Side-chain requirements of a minibinder against ribosomal protein uL13

The surface covered by the binder was a largely helical face of large ribosomal subunit protein uL13 from the Patescibacteria group, where exposed hydrophobic side chains lay among lysines and arginines. The structures and binding outcomes described here all came from computation, and none was measured.

Target sequence: MSKRKTVVFDATGEKPGRLATKIATVLMGKHKATYEPHVDGGDKVVVENSAGIVLTGKKIDQKLFRHHSMHPGGLKEIPLKKVLKENPEEVVRHAVIKMLPKNKLRAGRLNRLTFKTK

Starting 94-residue binder: PFYGSEEYQILLRRLVILAKYAGEDAKVLYRNALEKVKNGEDVEKVASQMLYIMVLMAYEEDPEFLIRNGIDLEYREKFVEVLARVIEEALKEQ

Co-folded model of the target and the binder:
């Protein structure tokens, strides 16, 4: 099987979506010339300094929970939004989940994403 | 103690509901969690990662699923304790 490298990203000053695009590319293996969509050839990712990502309350609310506007009575109060605001690493992880194809490889790719605490 | 309590059983049942919703993805996440802890990673950190992945995937499919099934991350530390215990018990039996 392919040997996986570890790619480290510094989240300081990064927006969650921009960082997540870079992470997803590495997790899928799209950075490699040997990339094939059905082959799990991606690398491990470690994200450092997740507390340093650029967050705004308005952007995080709008970007992460937009599907709620279709519910009766408007936006349902889901405690997930509060937890994500308090946990920057989970904001990044959520953004990566949204960018990965929904296939059999997704869970394995997500398992290769880790965060280094300060 | 918390383990074996009514609260523990309620939270465990909710985790099972969440895992069934994730289907095959939950099996992959669980297998990898067992391997990580077996290889010396901190069980609570591993359980937290597994929990958040399952919750976030469920949220993207149907946010109401979490509400309907009482999967409230205000209690995330308790959910992590339950999942960590499940992982530890499984490794004792292997």
């Amino acid at each position: 099987m392919s040997k996986r490298k570890t790619v480290v990203f510094d989240a300081t000053g990064e927006k969650p979506g921009r960082l997540a695009t870079k992470i997803a590319t590495v997790l899928m293996g799209k950075h490699k010339a040997t990339y094939e969509p059905h082959v799990d050839g991606g690398d491990k990712v470690v994200v450092e300094n997740s507390a340093g990502i650029v967050l705004t309350g308005k952007k995080i609310d709008q970007k992460l929970f937009r599907h709620h506007s279709m519910h009766p009575g408007g936006l349902k109060e889901i405690p997930l939004k509060k937890v994500l605001k308090e946990n920057p690493e989970e904001v990044v992880r959520h953004a990566v989940i949204k960018m990965l194809p929904k296939n059999k490889l997704r869970a394995g790719r997500l398992n290769r994403l880790t965060f280094k605490t300060k | 103690p918390f383990y074996g309590s009514e609260e523990y059983q309620i939270l465990l049942r909710r985790l099972v509901i969440l895992a069934k919703y994730a289907g095959e993805d939950a099996k992959v996440l669980y297998r990898n969690a067992l391997e990580k802890v077996k290889n010396g990673e901190d069980v609570e950190k591993v359980a937290s990662q597994m929990l958040y992945i399952m919750v976030l995937m469920a949220y993207e499919e149907d946010p109401e699923f979490l509400i309907r099934n009482g999967i409230d991350l205000e209690y995330r530390e308790k959910f992590v304790e339950v999942l960590a215990r499940v992982i530890e018990e499984a490794l004792k039996e292997q």

The binder's third helix lay across target Leu80, Arg93, His94 and Ile97, while its second met target Ala107 and Asn111. Each mutant was built on the current lead, initially this design. Below, edited residues belong to the binder and their contact partners to the target.

The first mutant, Asp25Asn/Met57Glu, altered an aspartate salt-bridged to Arg106 and a methionine resting against Ile97 and Arg106. Interaction was predicted to be strongly disfavoured. No reliable pose emerged; losing the bridge or placing a charge against Ile97 could have been responsible.

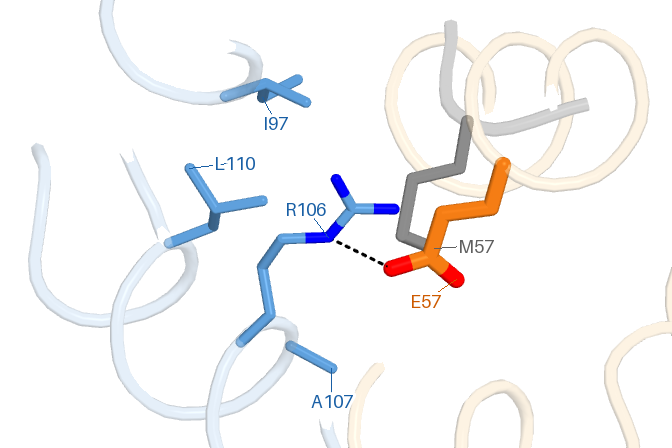
Met57Glu near target Ile97 and Arg106, with the old side chain gray, the new orange and target residues blue. Throughout, dashed lines are the polar contacts of just the one model drawn; the text counts only contacts that most of the models share.

Leu29Met/Leu56Ile/Glu74Asp changed a contact with Ala107, a leucine nestled among Leu80, Leu84, Arg93, His94 and Ile97, and a salt bridge to Lys82. The edits greatly weakened the modelled association. The binder could not be placed with confidence, perhaps because β-branched isoleucine fitted the leucine's site poorly.

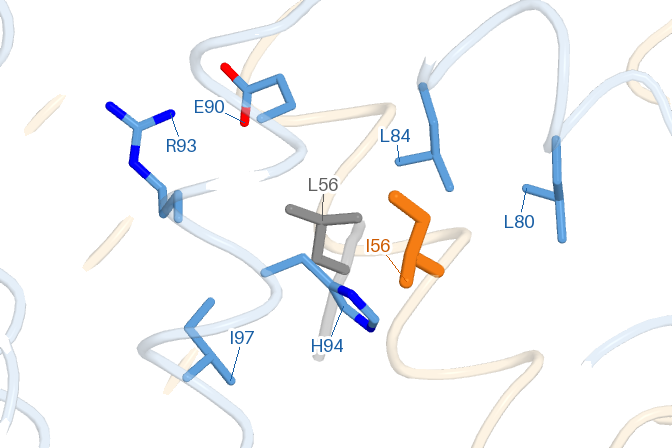
Leu56Ile among target Leu80, Arg93, His94 and Ile97.

In Tyr52Phe/Pro63Tyr, the original tyrosine lay against Val83 and Glu90, and the proline grazed Ile78. The pair was predicted to lower affinity. Phe52 kept both partners and Tyr63 reached Lys76 and Glu77, but binder Asp25 lost its salt bridge, so rearrangement elsewhere may have outweighed the gains.

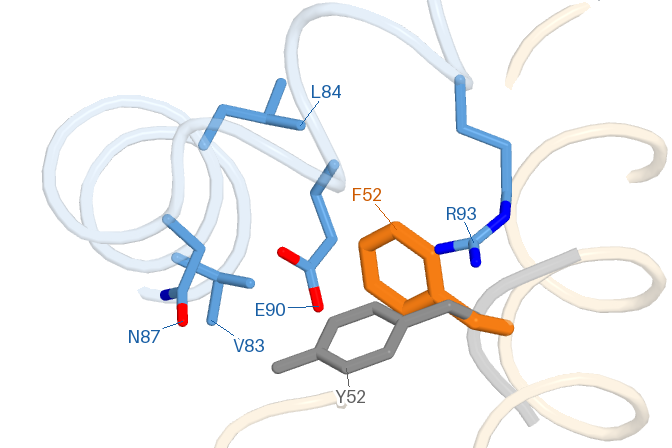
Tyr52Phe beside target Val83 and Glu90.

Asn32Glu/Tyr52Asp/Leu56Glu put acids at positions touching Asn111, Glu90 and Ile97, respectively. Computed binding was far inferior to the current lead's. No dependable complex formed, plausibly because a carboxylate is costly to bury in the leucine's place.

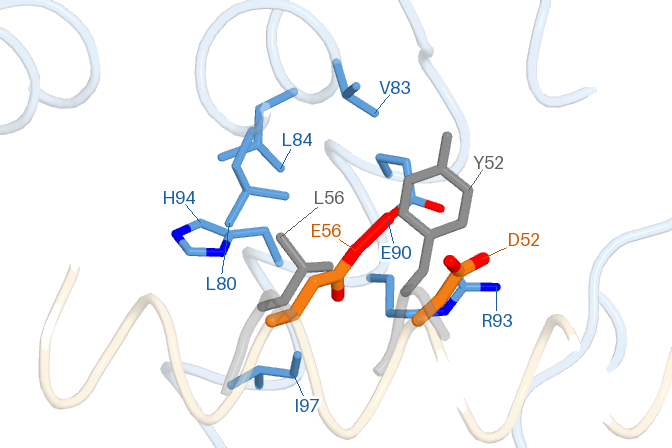
Leu56Glu and Tyr52Asp near target Glu90, Arg93 and Ile97.

Tyr30Leu/Met57Phe/Phe79Tyr replaced the methionine against Ile97 and Arg106 and two residues without steady target contacts. Expected affinity was much lower. The pose was uncertain; a rigid ring may have fitted worse than flexible methionine, or the other edits may have disturbed the fold.

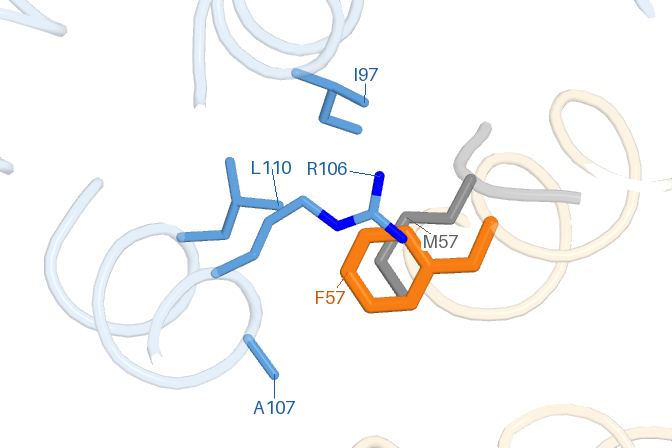
Met57Phe near target Ile97, Arg106 and Leu110.

Tyr21Glu/Tyr52Asp exchanged one tyrosine with no lasting partner and another lying against Val83 and Glu90. Interaction was disfavoured in the model. Asp52 lost Val83 and sat close to Glu90, suggesting repulsion between the two acids.

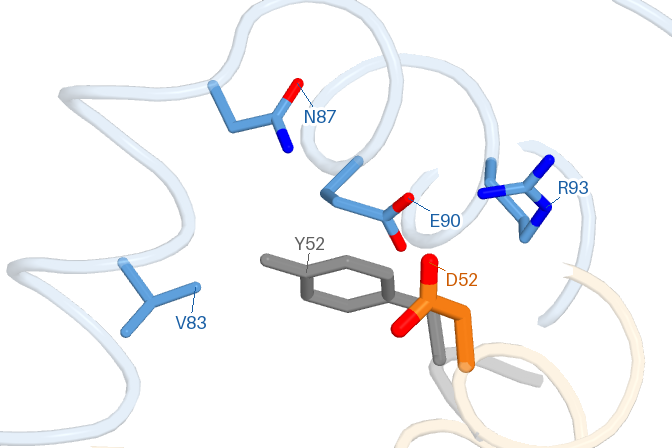
Tyr52Asp beside target Val83 and Glu90.

Leu29Met/Arg76Glu lengthened the side chain against Ala107 and reversed the charge of one that brushed Val83. Predicted association weakened sharply. Without a trustworthy pose, no contacts could explain the loss.

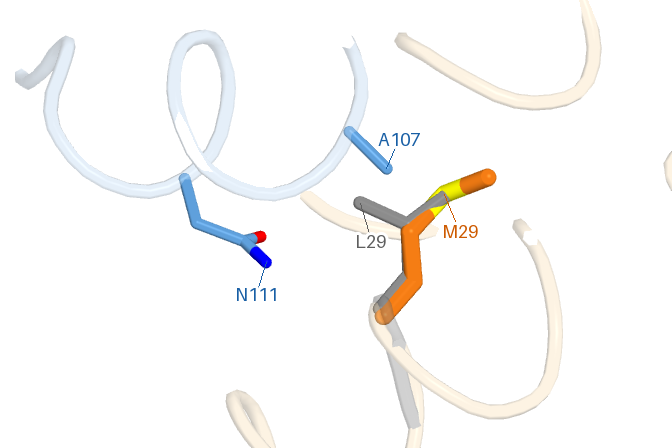
Leu29Met laid onto the earlier pose, near target Ala107 and Asn111.

Gln9Arg/Tyr52Ser/Leu73Met changed a glutamine without a steady partner, the tyrosine against Val83 and Glu90, and a loop leucine on Val83. It was predicted to enhance affinity greatly and became the current lead. Ser52 hydrogen-bonded to Glu90 and touched Arg93, Met73 retained Val83, and Arg9 found no regular partner. Binder Lys36 and Gln49 also gained hydrogen bonds around target Asn111. A small hydroxyl donor probably suited Glu90 and let the helix settle, although no edit was tested alone.

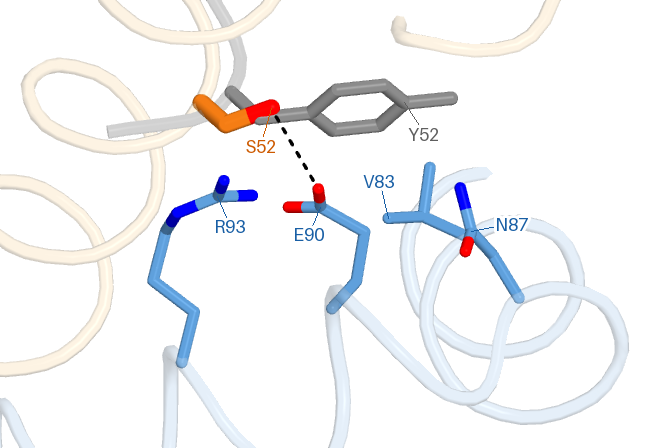
Tyr52Ser beside target Glu90 and Arg93.

Asn32Asp/Met50Lys replaced an asparagine touching Asn111 and a methionine with no persistent target contact. Modelled binding was superior, and both edits were carried forward. Asp32 stayed against Asn111, which gained hydrogen bonds from binder Lys50 and the Val28 backbone. These may have outweighed the loss of binder Asp25's salt bridge and one Lys36 hydrogen bond.

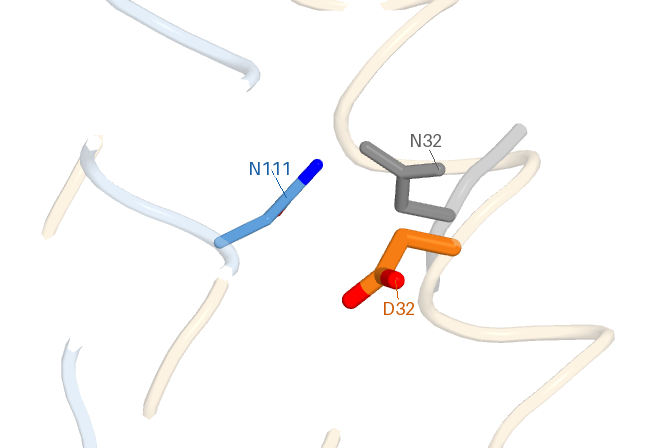
Asn32Asp beside target Asn111.

Gln49Glu/Lys50Phe/Leu56Glu altered a glutamine now only skimming Arg93, the lysine bonded to Asn111, and the leucine against Arg93, His94 and Ile97. Predicted affinity was far lower. The model again found no convincing pose, consistent with a cost for burying charge at position 56, though a hydrogen-bond donor was also removed.

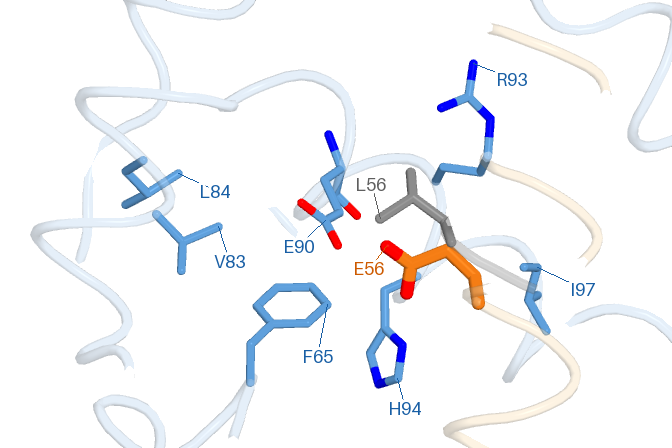
Leu56Glu among target Arg93, His94 and Ile97.

Tyr59Arg/Glu60Lys/Ile67Leu changed a tyrosine covering Ile78, Leu80 and Val83, a glutamate bonded to His94 beside Lys98, and an isoleucine on Ile78. Interaction was computed to be heavily disfavoured. Placement was unresolved, and the added positive charges probably suited this basic surface poorly.

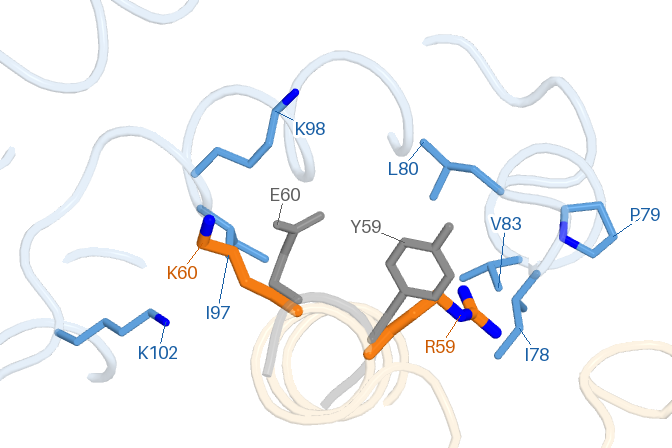
Tyr59Arg and Glu60Lys laid onto the earlier pose, near target Ile78, Leu80 and Lys98.

Leu29Ala/Asp32Glu shortened the residue against Ala107 and lengthened the one against Asn111. This markedly weakened the modelled association. Glu32 formed a salt bridge with Arg112, but Ala29 scarcely reached the target, and binder Val28 and Lys50 lost their bonds to Asn111. The bridge apparently could not replace that close fit.

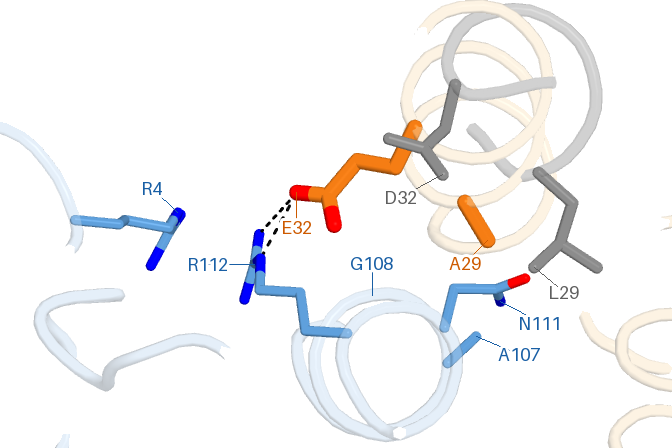
Asp32Glu and Leu29Ala near target Ala107, Asn111 and Arg112.

Lys50Phe/Tyr59Asp/Ile67Glu replaced a hydrogen-bond donor to Asn111 and two residues contacting Ile78. The mutant was predicted to lower affinity severely. The binder adopted a different pose, with Asp59 bonded to the backbone of target Lys58 and Lys59, and Phe50 and Glu67 disengaged. Losing the hydrophobic cover over Ile78 may have undone the earlier arrangement.

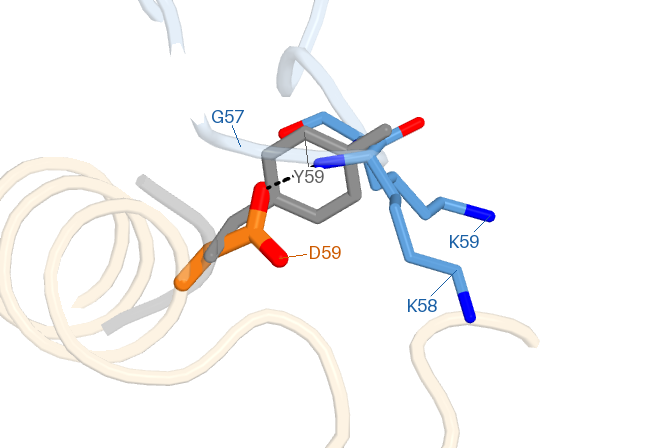
Tyr59Asp near target Gly57, Lys58 and Lys59, with the old binder laid onto the new pose.

Asp25Asn/Lys50Gln/Leu56Ala altered contacts with Ala107, Asn111 and the site around Ile97, respectively. Computed binding was greatly inferior. Asn25 kept Ala107, but Gln50 made no steady contact, and Ala56 touched Arg93 and His94 without reaching Ile97. Both side chains were probably too short.

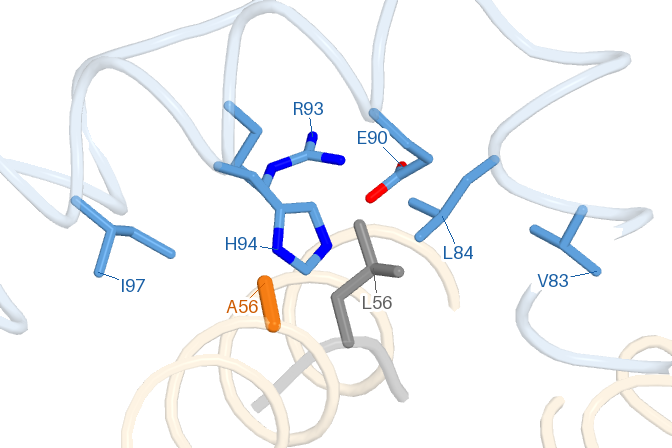
Leu56Ala near target Arg93, His94 and Ile97.

Val28Met/Ile53Glu/Leu-derived Met73Phe changed residues resting on Ala107, Leu110 and Val83, respectively. Expected affinity fell steeply. No pose was well defined; a carboxylate against Leu110 was a plausible cause, as was added bulk at the other sites.

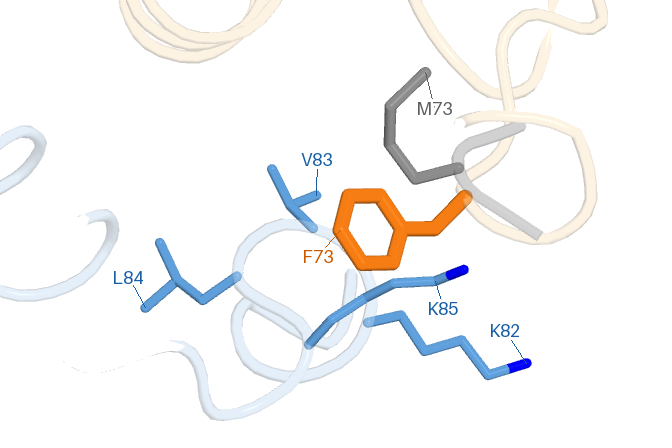
Met73Phe laid onto the earlier pose, near target Val83 and Lys85.

Tyr59Phe/Glu64Asp removed the hydroxyl of a tyrosine bonded to the Ile78 backbone and shortened a glutamate touching Lys76. Interaction was predicted to be disfavoured. Phe59 met Leu80 and His94 without that bond, and Asp64 lost its partner, so either edit could have contributed.

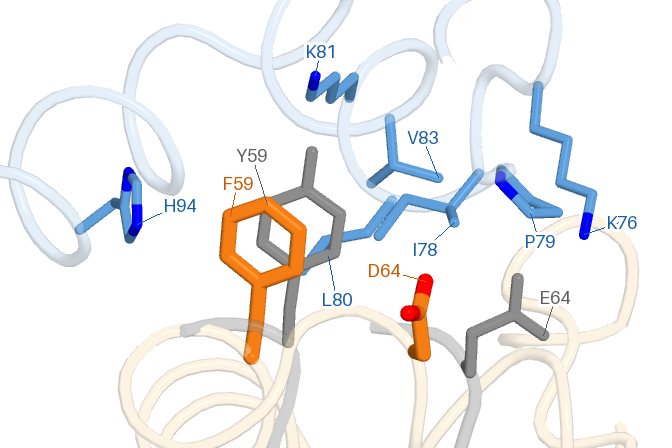
Tyr59Phe and Glu64Asp near target Lys76, Ile78, Leu80 and His94.

Ala22Leu/Asp32Asn enlarged an alanine lacking steady target contacts and restored the amide against Asn111. The modelled association weakened. Asn32 still touched Asn111 and Leu22 gained no partner, while binder Met73 lost target Val83. Negative charge may have helped near this basic surface, but the local contacts offered no explanation.

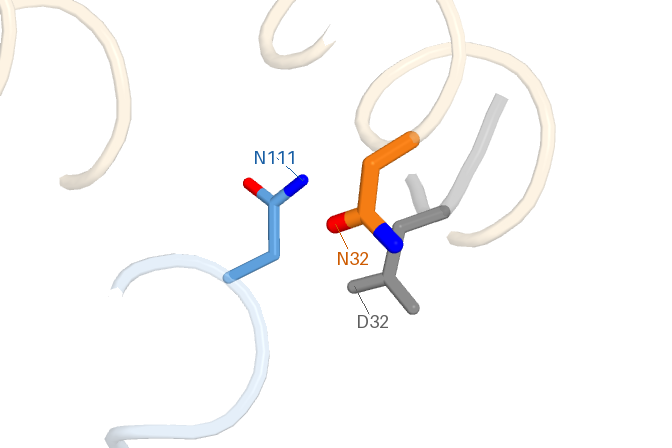
Asp32Asn beside target Asn111.

Ser52Asn/Met57Phe enlarged the serine bonded to Glu90 and the methionine against Ile97 and Arg106. The pair was predicted to reduce affinity substantially. Asn52 kept the bond and Phe57 additionally reached Leu110, but the pose shifted, suggesting that the extra bulk was poorly accommodated.

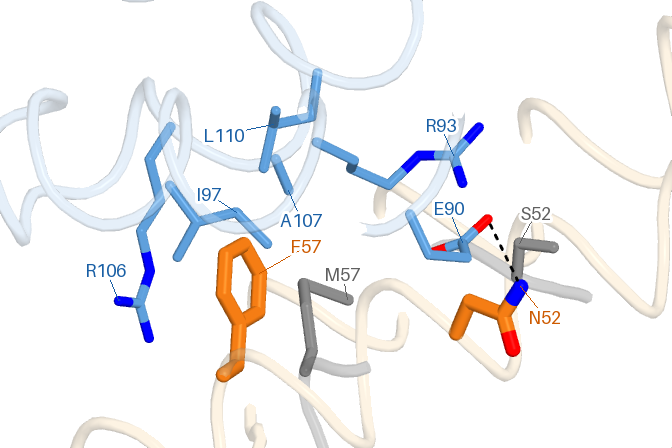
Met57Phe and Ser52Asn near target Glu90, Ile97, Arg106 and Leu110.

The best design overall was Gln9Arg/Asn32Asp/Met50Lys/Tyr52Ser/Leu73Met, which had a confidently modelled interface and far better predicted binding than the starting binder.

Final sequence: PFYGSEEYRILLRRLVILAKYAGEDAKVLYRDALEKVKNGEDVEKVASQKLSIMVLMAYEEDPEFLIRNGIDMEYREKFVEVLARVIEEALKEQ

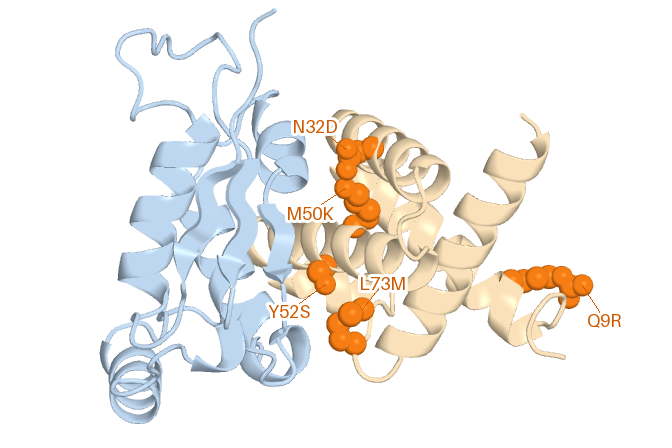
The final complex, with the target pale blue, the binder pale orange and side chains differing from the start as orange spheres.

Taken together, the predictions favoured a hydrophobic centre of binder Ile53, Leu56 and Met57 over target Ile97 and Leu110, flanked by binder Leu29 on target Ala107 and binder Tyr59 both covering and hydrogen-bonding to target Ile78. Around this centre they favoured a small neutral donor at binder position 52 facing target Glu90, aspartate at 32 and lysine at 50 around target Asn111, and glutamate at 60 beside target His94 and Lys98. Because edits were always combined, these individual preferences remained inferences. The changes to avoid, by the same predictions, were acids in the hydrophobic centre or opposite target Glu90, added positive charge at binder positions 59 and 60, a ring at 57, and shortening or reshaping the leucines at 29 and 56.